User: A phenylalanine lies amid the site that a minibinder is meant to cover on this Rieske domain-containing protein.

Target: MKKHLLIFIVLTLFLGCSDSSFNNKNPYIPNYTFTIDINMNLPAYSNLQYPSNAIYYSGIGTKGIYIFNTGSGYNAFDAACPNQVISSCSTMTLKGINLICPCDSAEYSLFTGQGGSQYPLKQYRVEVNGNVLRVYN

Starting binder: DVQERIRRPRRILRGLERFFETNGEEYAEEIERAAEQVLQEVRRMRREEEVSPEQERQLERIERRLERLLRRVRRLLQ

Here is the predicted structure of the unmutated complex.
Amino acid sequence: MKKHLLIFIVLTLFLGCSDSSFNNKNPYIPNYTFTIDINMNLPAYSNLQYPSNAIYYSGIGTKGIYIFNTGSGYNAFDAACPNQVISSCSTMTLKGINLICPCDSAEYSLFTGQGGSQYPLKQYRVEVNGNVLRVYN
Amino acid sequence: DVQERIRRPRRILRGLERFFETNGEEYAEEIERAAEQVLQEVRRMRREEEVSPEQERQLERIERRLERLLRRVRRLLQ
């Protein structure tokens, strides 16, 4: 066997070991792939243009998503409670600038994704292009 | 990769500072909790992450700004 074949195989293995800079894994929330575009010029989404506003977007992720304007950018989180097995109580509700899990009353900041529990909110990526947000996983 | 992990707390801090200027009285408790969470993460990074001298200076600046924001928020809560 030629030594150049072994070198190519080793280089391929290194390329296959690329790290993701964005780790949002959660043991309770499946890692579904999706891409959506949110046009903030539309009436349903226009409140996202203002800091402190959030919207709920159903039909993607595990329990839909919340998208939040932080004043310096946008955060997107799965609406599923991140610290227990998914059930009928697992869709979080909006309270001011927090999400609240109905299952255990835990609160999570839409600024940080953090609460007092083991796992933070499952966060999704947001890309901003003018008045369109691309939210994806 | 450490540089991206520094950018996140910096971005959140900028958002909290802007949000405090317009909504601080109504949401002071929520701002305090979020700022404390970011401060704890920044302190953890300074303790546990291997960072360059420039990254250490960035984290120190972020920490000082967070402490300043928390003092302002806590005065509203008194």
């Amino acid at each position: 066997m030629k030594k150049h074949l072994l070198i190519f195989i080793v280089l391929t293995l290194f390329l296959g070991c690329s790290d993701s800079s964005f780790n949002n894994k959660n043991p309770y929330i499946p890692n579904y792939t999706f891409t959506i575009d949110i046009n903030m010029n539309l009436p349903a989404y226009s409140n996202l243009q203002y800091p402190s506003n959030a919207i709920y977007y159903s039909g993607i992720g595990t329990k839909g998503i919340y998208i939040f304007n932080t004043g310096s950018g946008y955060n997107a989180f799965d609406a599923a409670c991140p610290n227990q097995v998914i059930s009928s109580c697992s869709t979080m509700t909006l309270k001011g600038i927090n999400l609240i899990c109905p299952c255990d009353s835990a609160e999570y900041s839409l600024f940080t994704g953090q609460g007092g529990s083991q796992y933070p909110l499952k966060q999704y990526r947001v890309e901003v292009n003018g008045n369109v947000l691309r939210v994806y996983n | 990769d450490v540089q991206e992990r520094i950018r996140r707390p910096r971005r959140i801090l900028r958002g909290l500072e802007r949000f405090f200027e317009t909504n601080g009285e109504e949401y002071a408790e929520e701002i305090e909790r979020a700022a404390e969470q970011v401060l704890q993460e920044v302190r953890r990074m300074r303790r546990e992450e291997e960072v360059s001298p420039e990254q250490e200076r960035q984290l120190e600046r972020i920490e000082r700004r967070l402490e300043r924001l928390l003092r302002r928020v806590r005065r509203l809560l008194q």

How do they meet?

Advisor: That phenylalanine is target F111, and I12, L16 and F19 of the binder's first helix rest against it. The same helix reaches target S72, I97 and T112. All structures and binding outcomes here are computed, not measured.

User: Call the best design so far the incumbent. I claim G15F/Q37T is predicted to bind better than it. Agree or disagree?

Advisor: Binder G15 grazes target T70, S72 and F111, while Q37 hydrogen-bonds to target T112. I disagree: predicted binding is worse. No reliable pose emerges. A ring may not fit where glycine sits, though either substitution could be responsible.

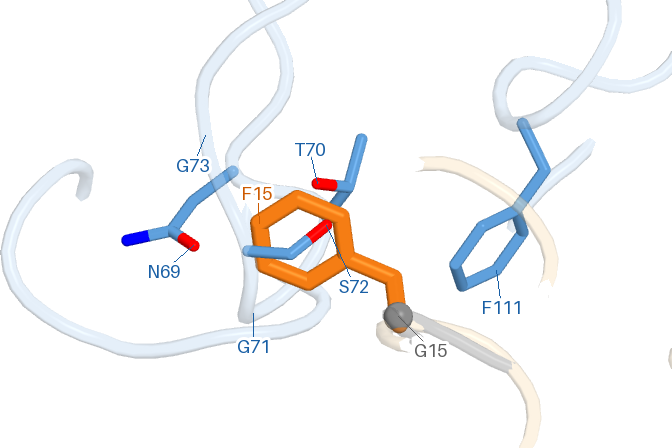
G15F is overlaid on the earlier pose, with the old residue gray, the new one orange and target residues, including T70, S72 and F111, blue. These views use one predicted model apiece and draw its polar contacts as dashes; the text follows the consensus of the predictions, so the two can differ.

User: Does Q37T alone, changing that partner of target T112, tend to improve or spoil binding?

Advisor: It tends to spoil predicted binding, leaving the pose uncertain. Threonine is shorter and branches near the backbone, so it may lack the reach or suit the helix less well.

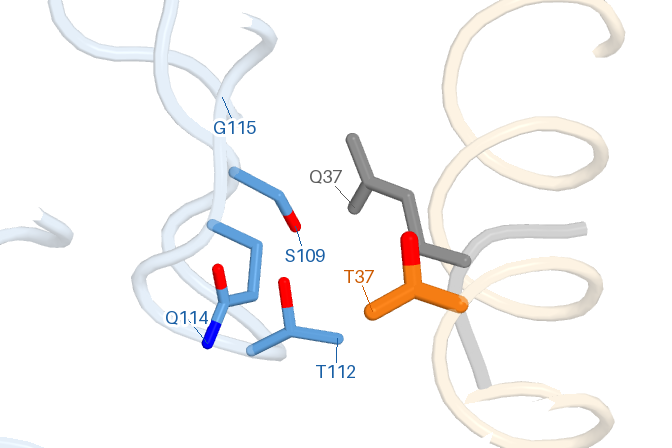
Q37T is shown with target T112 and Q114.

User: What does L16R/A34L do to the strength of the complex?

Advisor: Binder L16 rests on target F111, and A34 skims target S109, F111 and T112. The pair is predicted to weaken the complex, with no dependable pose. A charge beside the aromatic ring or crowding at position 34 could explain it.

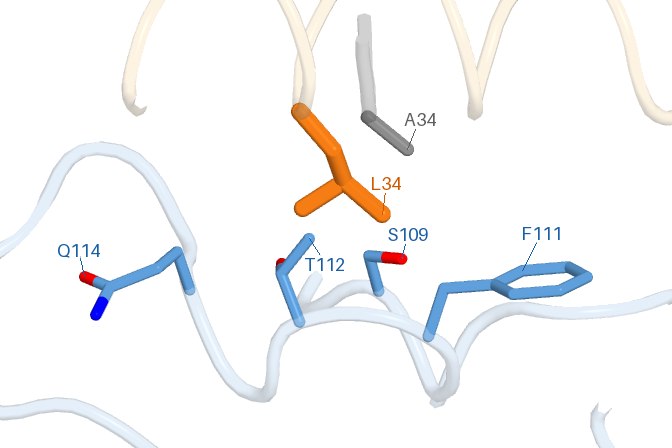
A34L is overlaid on the earlier pose near target S109, F111 and T112.

User: If R8N/F19Q were made, would binding suffer?

Advisor: Binder R8 hydrogen-bonds to the backbone of target T112, and F19 lies against target S52, I97 and F111. Yes, binding is expected to suffer. The mutant cannot be placed with confidence. Asparagine may be too short, or glutamine too polar for that greasy patch.

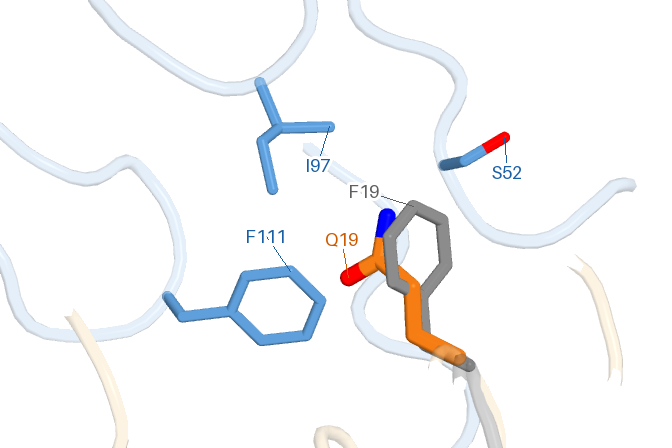
F19Q is shown with target S52, I97 and F111.

User: Does D1L make this a better binder?

Advisor: Binder D1, at the chain's tip, only brushes target S21. No, predicted binding is no different. Leucine finds no lasting contact, suggesting the tip contributes little directly. The starting design remains the incumbent.

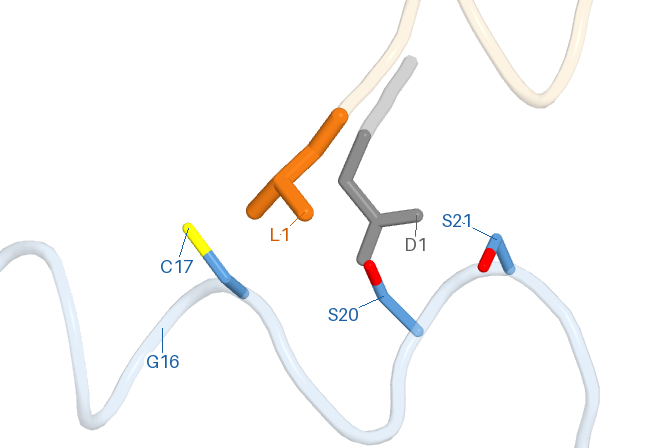
D1L is shown near target S20 and S21.

User: Would E30Q/I31L tighten or loosen the grip?

Advisor: Binder E30 leans on target I97, while I31 has no stable contact. The modelled grip tightens greatly, and this mutant becomes the incumbent. Q30 hydrogen-bonds to the backbone of target K95 and I97 and nestles against I97 and N98, while L31 just reaches I97. Binder R18 gains packing against target P51 and G71, though binder Y27 leaves target I97. Unlike glutamate, glutamine can donate hydrogen bonds to backbone carbonyls, a plausible advantage, but L31 may share the credit.

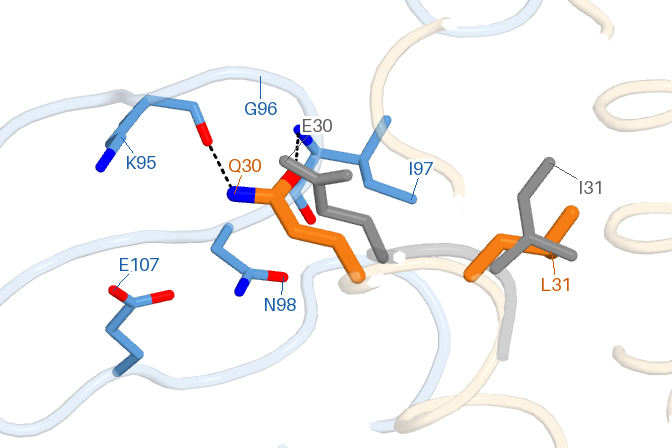
E30Q/I31L is shown with target K95, I97 and N98.

User: I claim Q30L, replacing that backbone-bonding glutamine, beats the incumbent in predicted binding. Agree or disagree?

Advisor: Disagree; it is predicted to bind far worse, with no trustworthy pose. Leucine has similar bulk but no amide, which suggests the hydrogen bonds matter more here than packing alone.

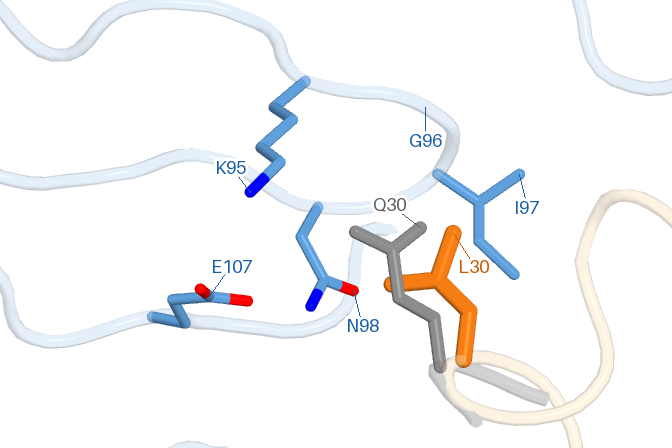
Q30L is overlaid on the earlier pose beside target K95, I97 and N98.

User: Does G15T, at the glycine grazing target T70, S72 and F111, tend to improve or spoil binding?

Advisor: It tends to spoil it in the prediction. T15 contacts target P51, S52, T70 and F111 and hydrogen-bonds to the T70 backbone, but the pose shifts. Although binder Y27 gains target K95, binder R8 and I12 lose their hold on target T112, and binder R11 loses its bond to target S72. Glycine probably lets the helix sit close, so a side chain here buys local contacts at the cost of others.

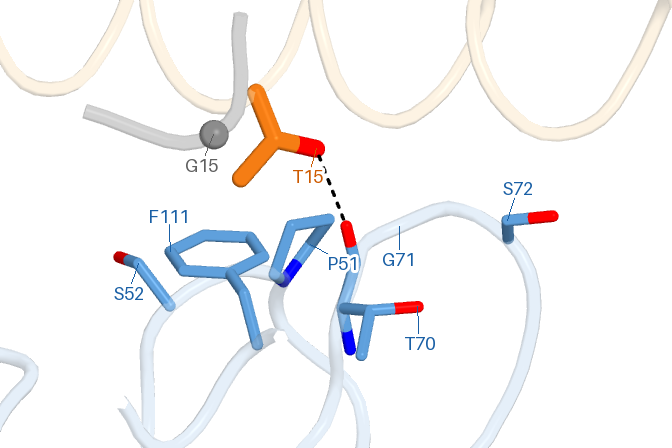
G15T is shown with target P51, S52, T70 and F111.

User: What does R8L/G15V do to the strength of the complex?

Advisor: Binder R8 bonds to the target's T112 backbone, and G15 lies close by target T70, S72 and F111. The computed complex weakens sharply and has no clear pose. Valine may prop the helix away, and leucine's side chain cannot make arginine's bond, but their shares are unknown.

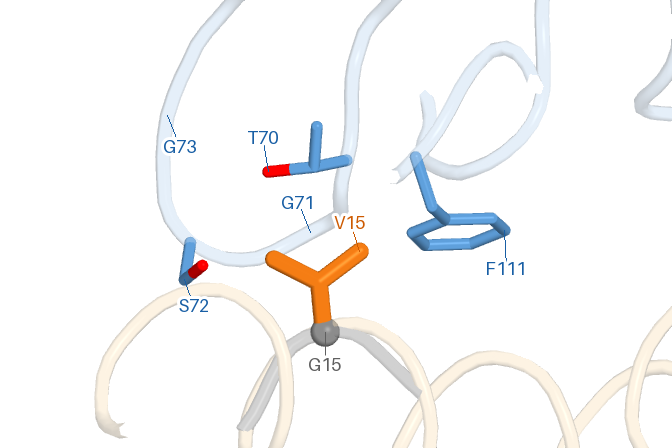
G15V is overlaid on the earlier pose near target T70, S72 and F111.

User: Would binding suffer with R33K/V51L?

Advisor: Neither binder R33, in the first helix, nor V51, in a loop, keeps contact with the target. No, predicted binding holds steady. Both replacements are conservative and stay off the interface, which likely explains it. They are not kept.

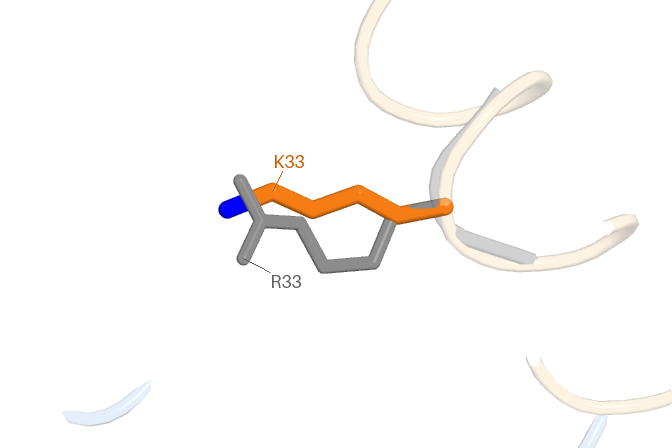
R33K is shown with no target residue close enough to draw.

User: Does E4R/Q37L make a better binder?

Advisor: In the incumbent, E4 has no lasting contact, while Q37 hydrogen-bonds to target T112 and the Q114 backbone and also rests against Q114. No, a far worse one is predicted. The pose is unresolved. Losing glutamine's bonds may contribute, but so may the charge reversal at position 4.

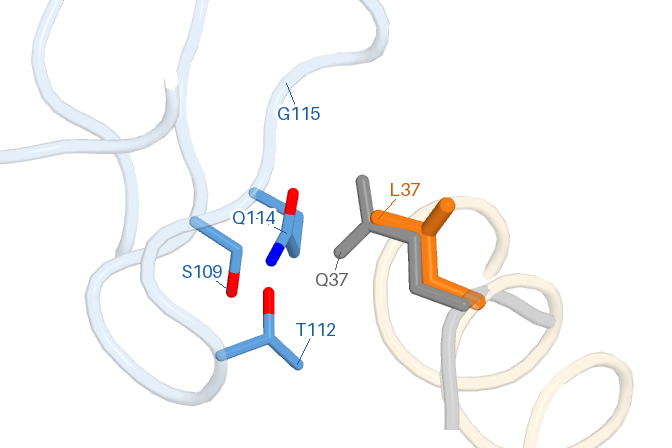
Q37L is shown with target T112 and Q114.

User: Would D1S/E4Q tighten or loosen the grip?

Advisor: Neither binder residue touches the target consistently. The pair is predicted to tighten it and joins the incumbent. S1 and Q4 make no steady contacts either. Two negative charges disappear, but the contacts do not explain the gain.

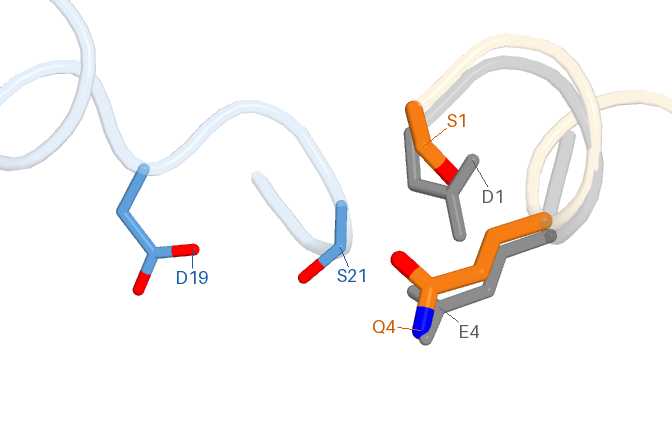
D1S/E4Q is shown near target D19 and S21.

User: I claim R11A/Q30Y is predicted to bind better than the incumbent. Agree or disagree?

Advisor: Binder R11 lies against target S72 and bonds to it through its own backbone; Q30 bonds to the backbone of target K95 and I97. Disagree; modelled binding is worse. A11 keeps the bond but loses the packing. Y30 spreads over target K95 through N98 without glutamine's hydrogen bonds. Those losses may outweigh new contacts from binder F19 and N23 to target P51.

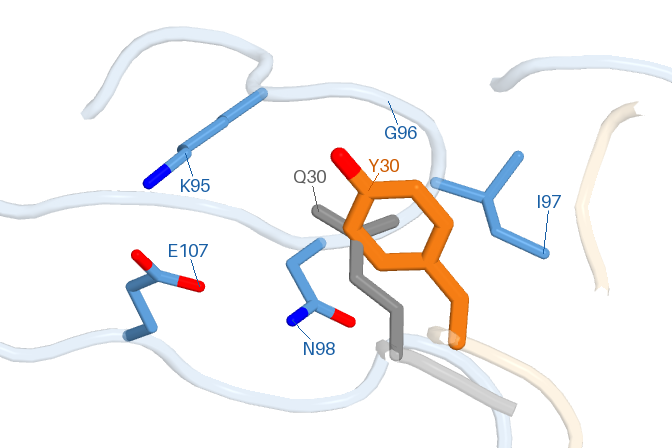
Q30Y is shown with target K95, G96, I97 and N98.

User: Does N23R/Q30E tend to improve or spoil binding?

Advisor: Binder N23 brushes target S52, and Q30 holds the target backbone as before. The pair tends to spoil predicted binding. R23 gains a hydrogen bond to the target's P51 backbone, while E30 still meets target I97 and N98 but loses its backbone bonds. This again suggests that position 30 needs its amide, though R23 could carry its own cost.

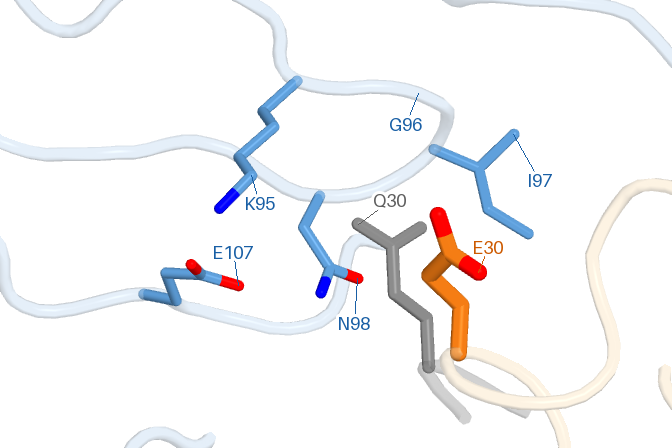
Q30E is shown with target K95, I97 and N98.

User: What does R11I, at the arginine lying against target S72, do to the strength of the complex?

Advisor: It is predicted to weaken it. I11 retains both the backbone bond and the packing with target S72, so contacts offer no explanation. Isoleucine's lower preference for helices might play a part.

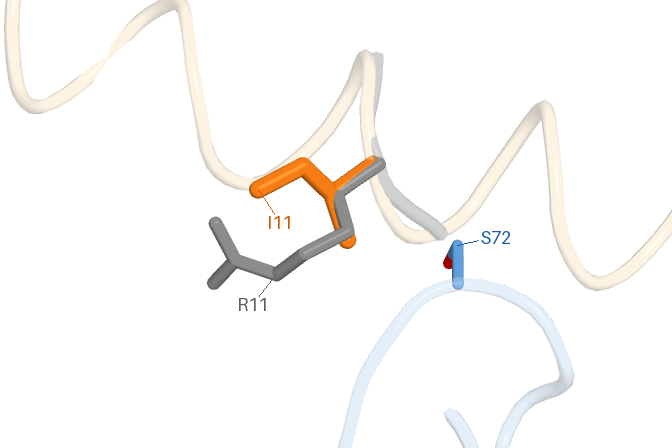
R11I is shown beside target S72.

User: If F19V were made, replacing the ring against target S52, I97 and F111, would binding suffer?

Advisor: No, predicted binding actually improves, making this the incumbent. V19 keeps target S52 and F111 and trades I97 for P51. Binder G15 gains a backbone hydrogen bond to target S72, binder N23 bonds to target S52, and binder Y27 returns to target I97. A smaller, still hydrophobic side chain probably lets its neighbours settle closer.

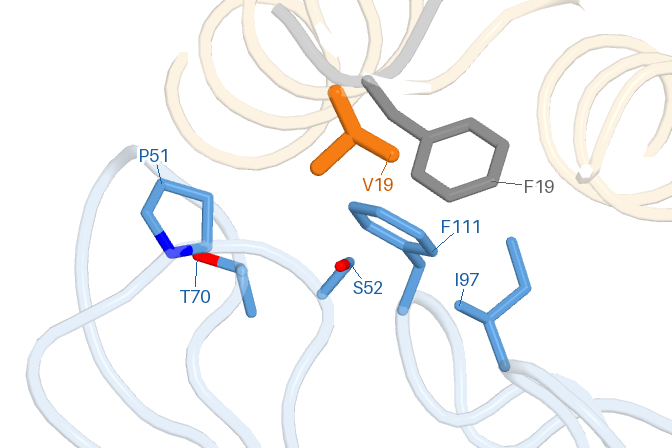
F19V is shown with target P51, S52, I97 and F111.

User: Does R14E/R18V make a better binder?

Advisor: Binder R14 skims target S72, while R18 covers target P51 and G71 and bonds to the G71 backbone. No, computed binding is about equal, and the incumbent stays. E14 still skims target S72, and V18 keeps the packing without the bond, suggesting that bond is dispensable.

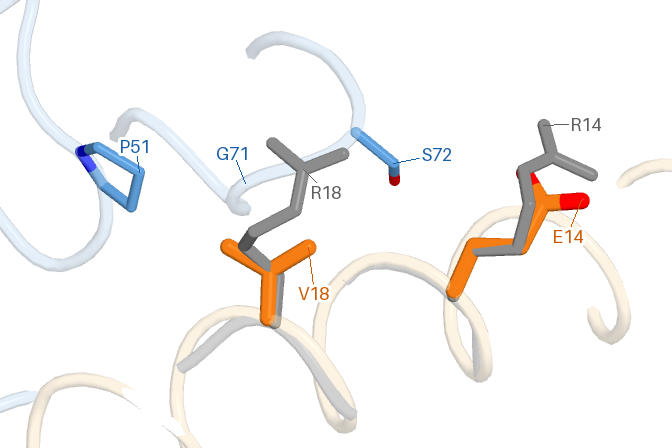
R14E/R18V is shown with target P51, G71 and S72.

User: Would N23H/Q37F tighten or loosen the grip?

Advisor: Binder N23 hydrogen-bonds to target S52, and Q37 to target T112 and Q114. Likely neither, by prediction, so the pair is not kept. H23 only grazes target P51 and S52, while F37 lies against target T112 and Q114 without bonding. The broad ring may compensate for the lost bonds, so glutamine is apparently not the only option there.

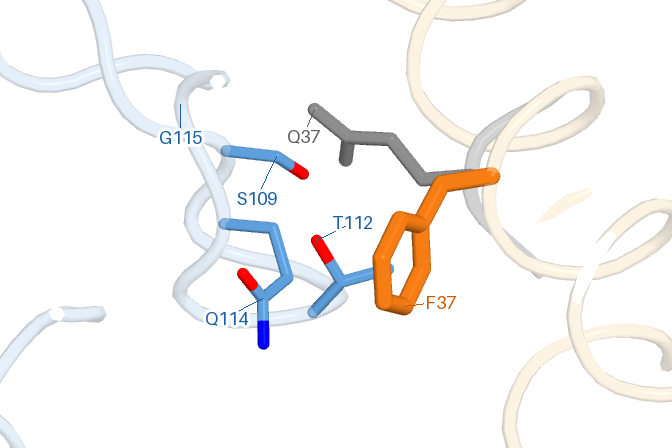
Q37F is shown with target T112 and Q114.

User: I claim E21A/L66A beats the incumbent in computed binding. Agree or disagree?

Advisor: Binder E21, in the first helix, and L66, in the second, have no stable target contact. Disagree; predicted binding is about the same. Neither alanine engages the target, and the contact changes elsewhere, including loss of binder N23's bond to target S52, seem to matter little overall. The incumbent stays.

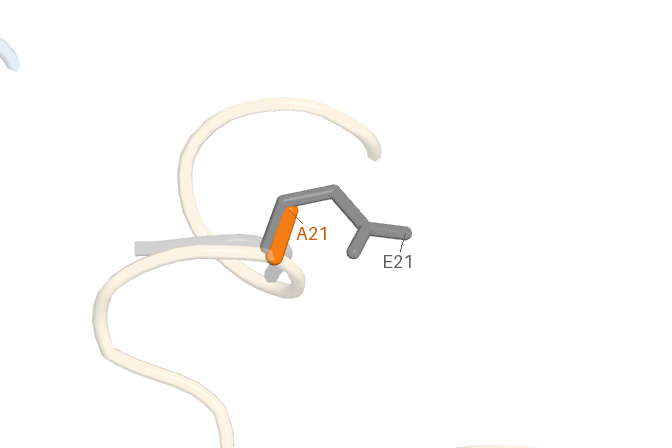
E21A is shown with no target residue near enough to draw.

User: Which design is best overall, and what does this target want?

Advisor: The best carries D1S/E4Q/F19V/E30Q/I31L and is predicted to bind far better than the start, with a confidently modelled interface.

Its sequence: SVQQRIRRPRRILRGLERVFETNGEEYAEQLERAAEQVLQEVRRMRREEEVSPEQERQLERIERRLERLLRRVRRLLQ

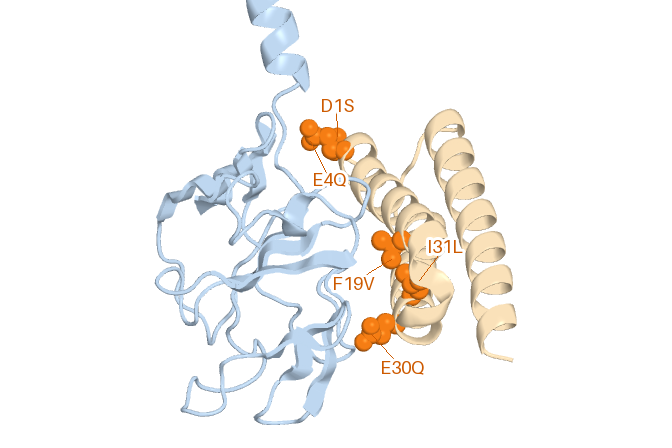
The final complex shows the target in pale blue and the binder in pale orange, with side chains that differ from the start as orange spheres.

The predictions favor one helix lying close over target F111 and surrounding it with nonpolar binder residues: I12, L16, V19, L31 and A34. They favor glycine at 15, compact valine over phenylalanine at 19, and glutamine at 30 to bond with the backbone of target K95 and I97. At binder position 37, glutamine suits target T112 and Q114; phenylalanine appears tolerated, threonine is disfavored and leucine is suspect. They also favor keeping binder R11, probably R8, and the neutral S1/Q4 pair, whose benefit is unexplained.

They argue against adding a side chain at 15 or removing the amide at 30. Less certainly, since these come only in pairs, they disfavor charge at 16, polarity at 19 and bulk at 34.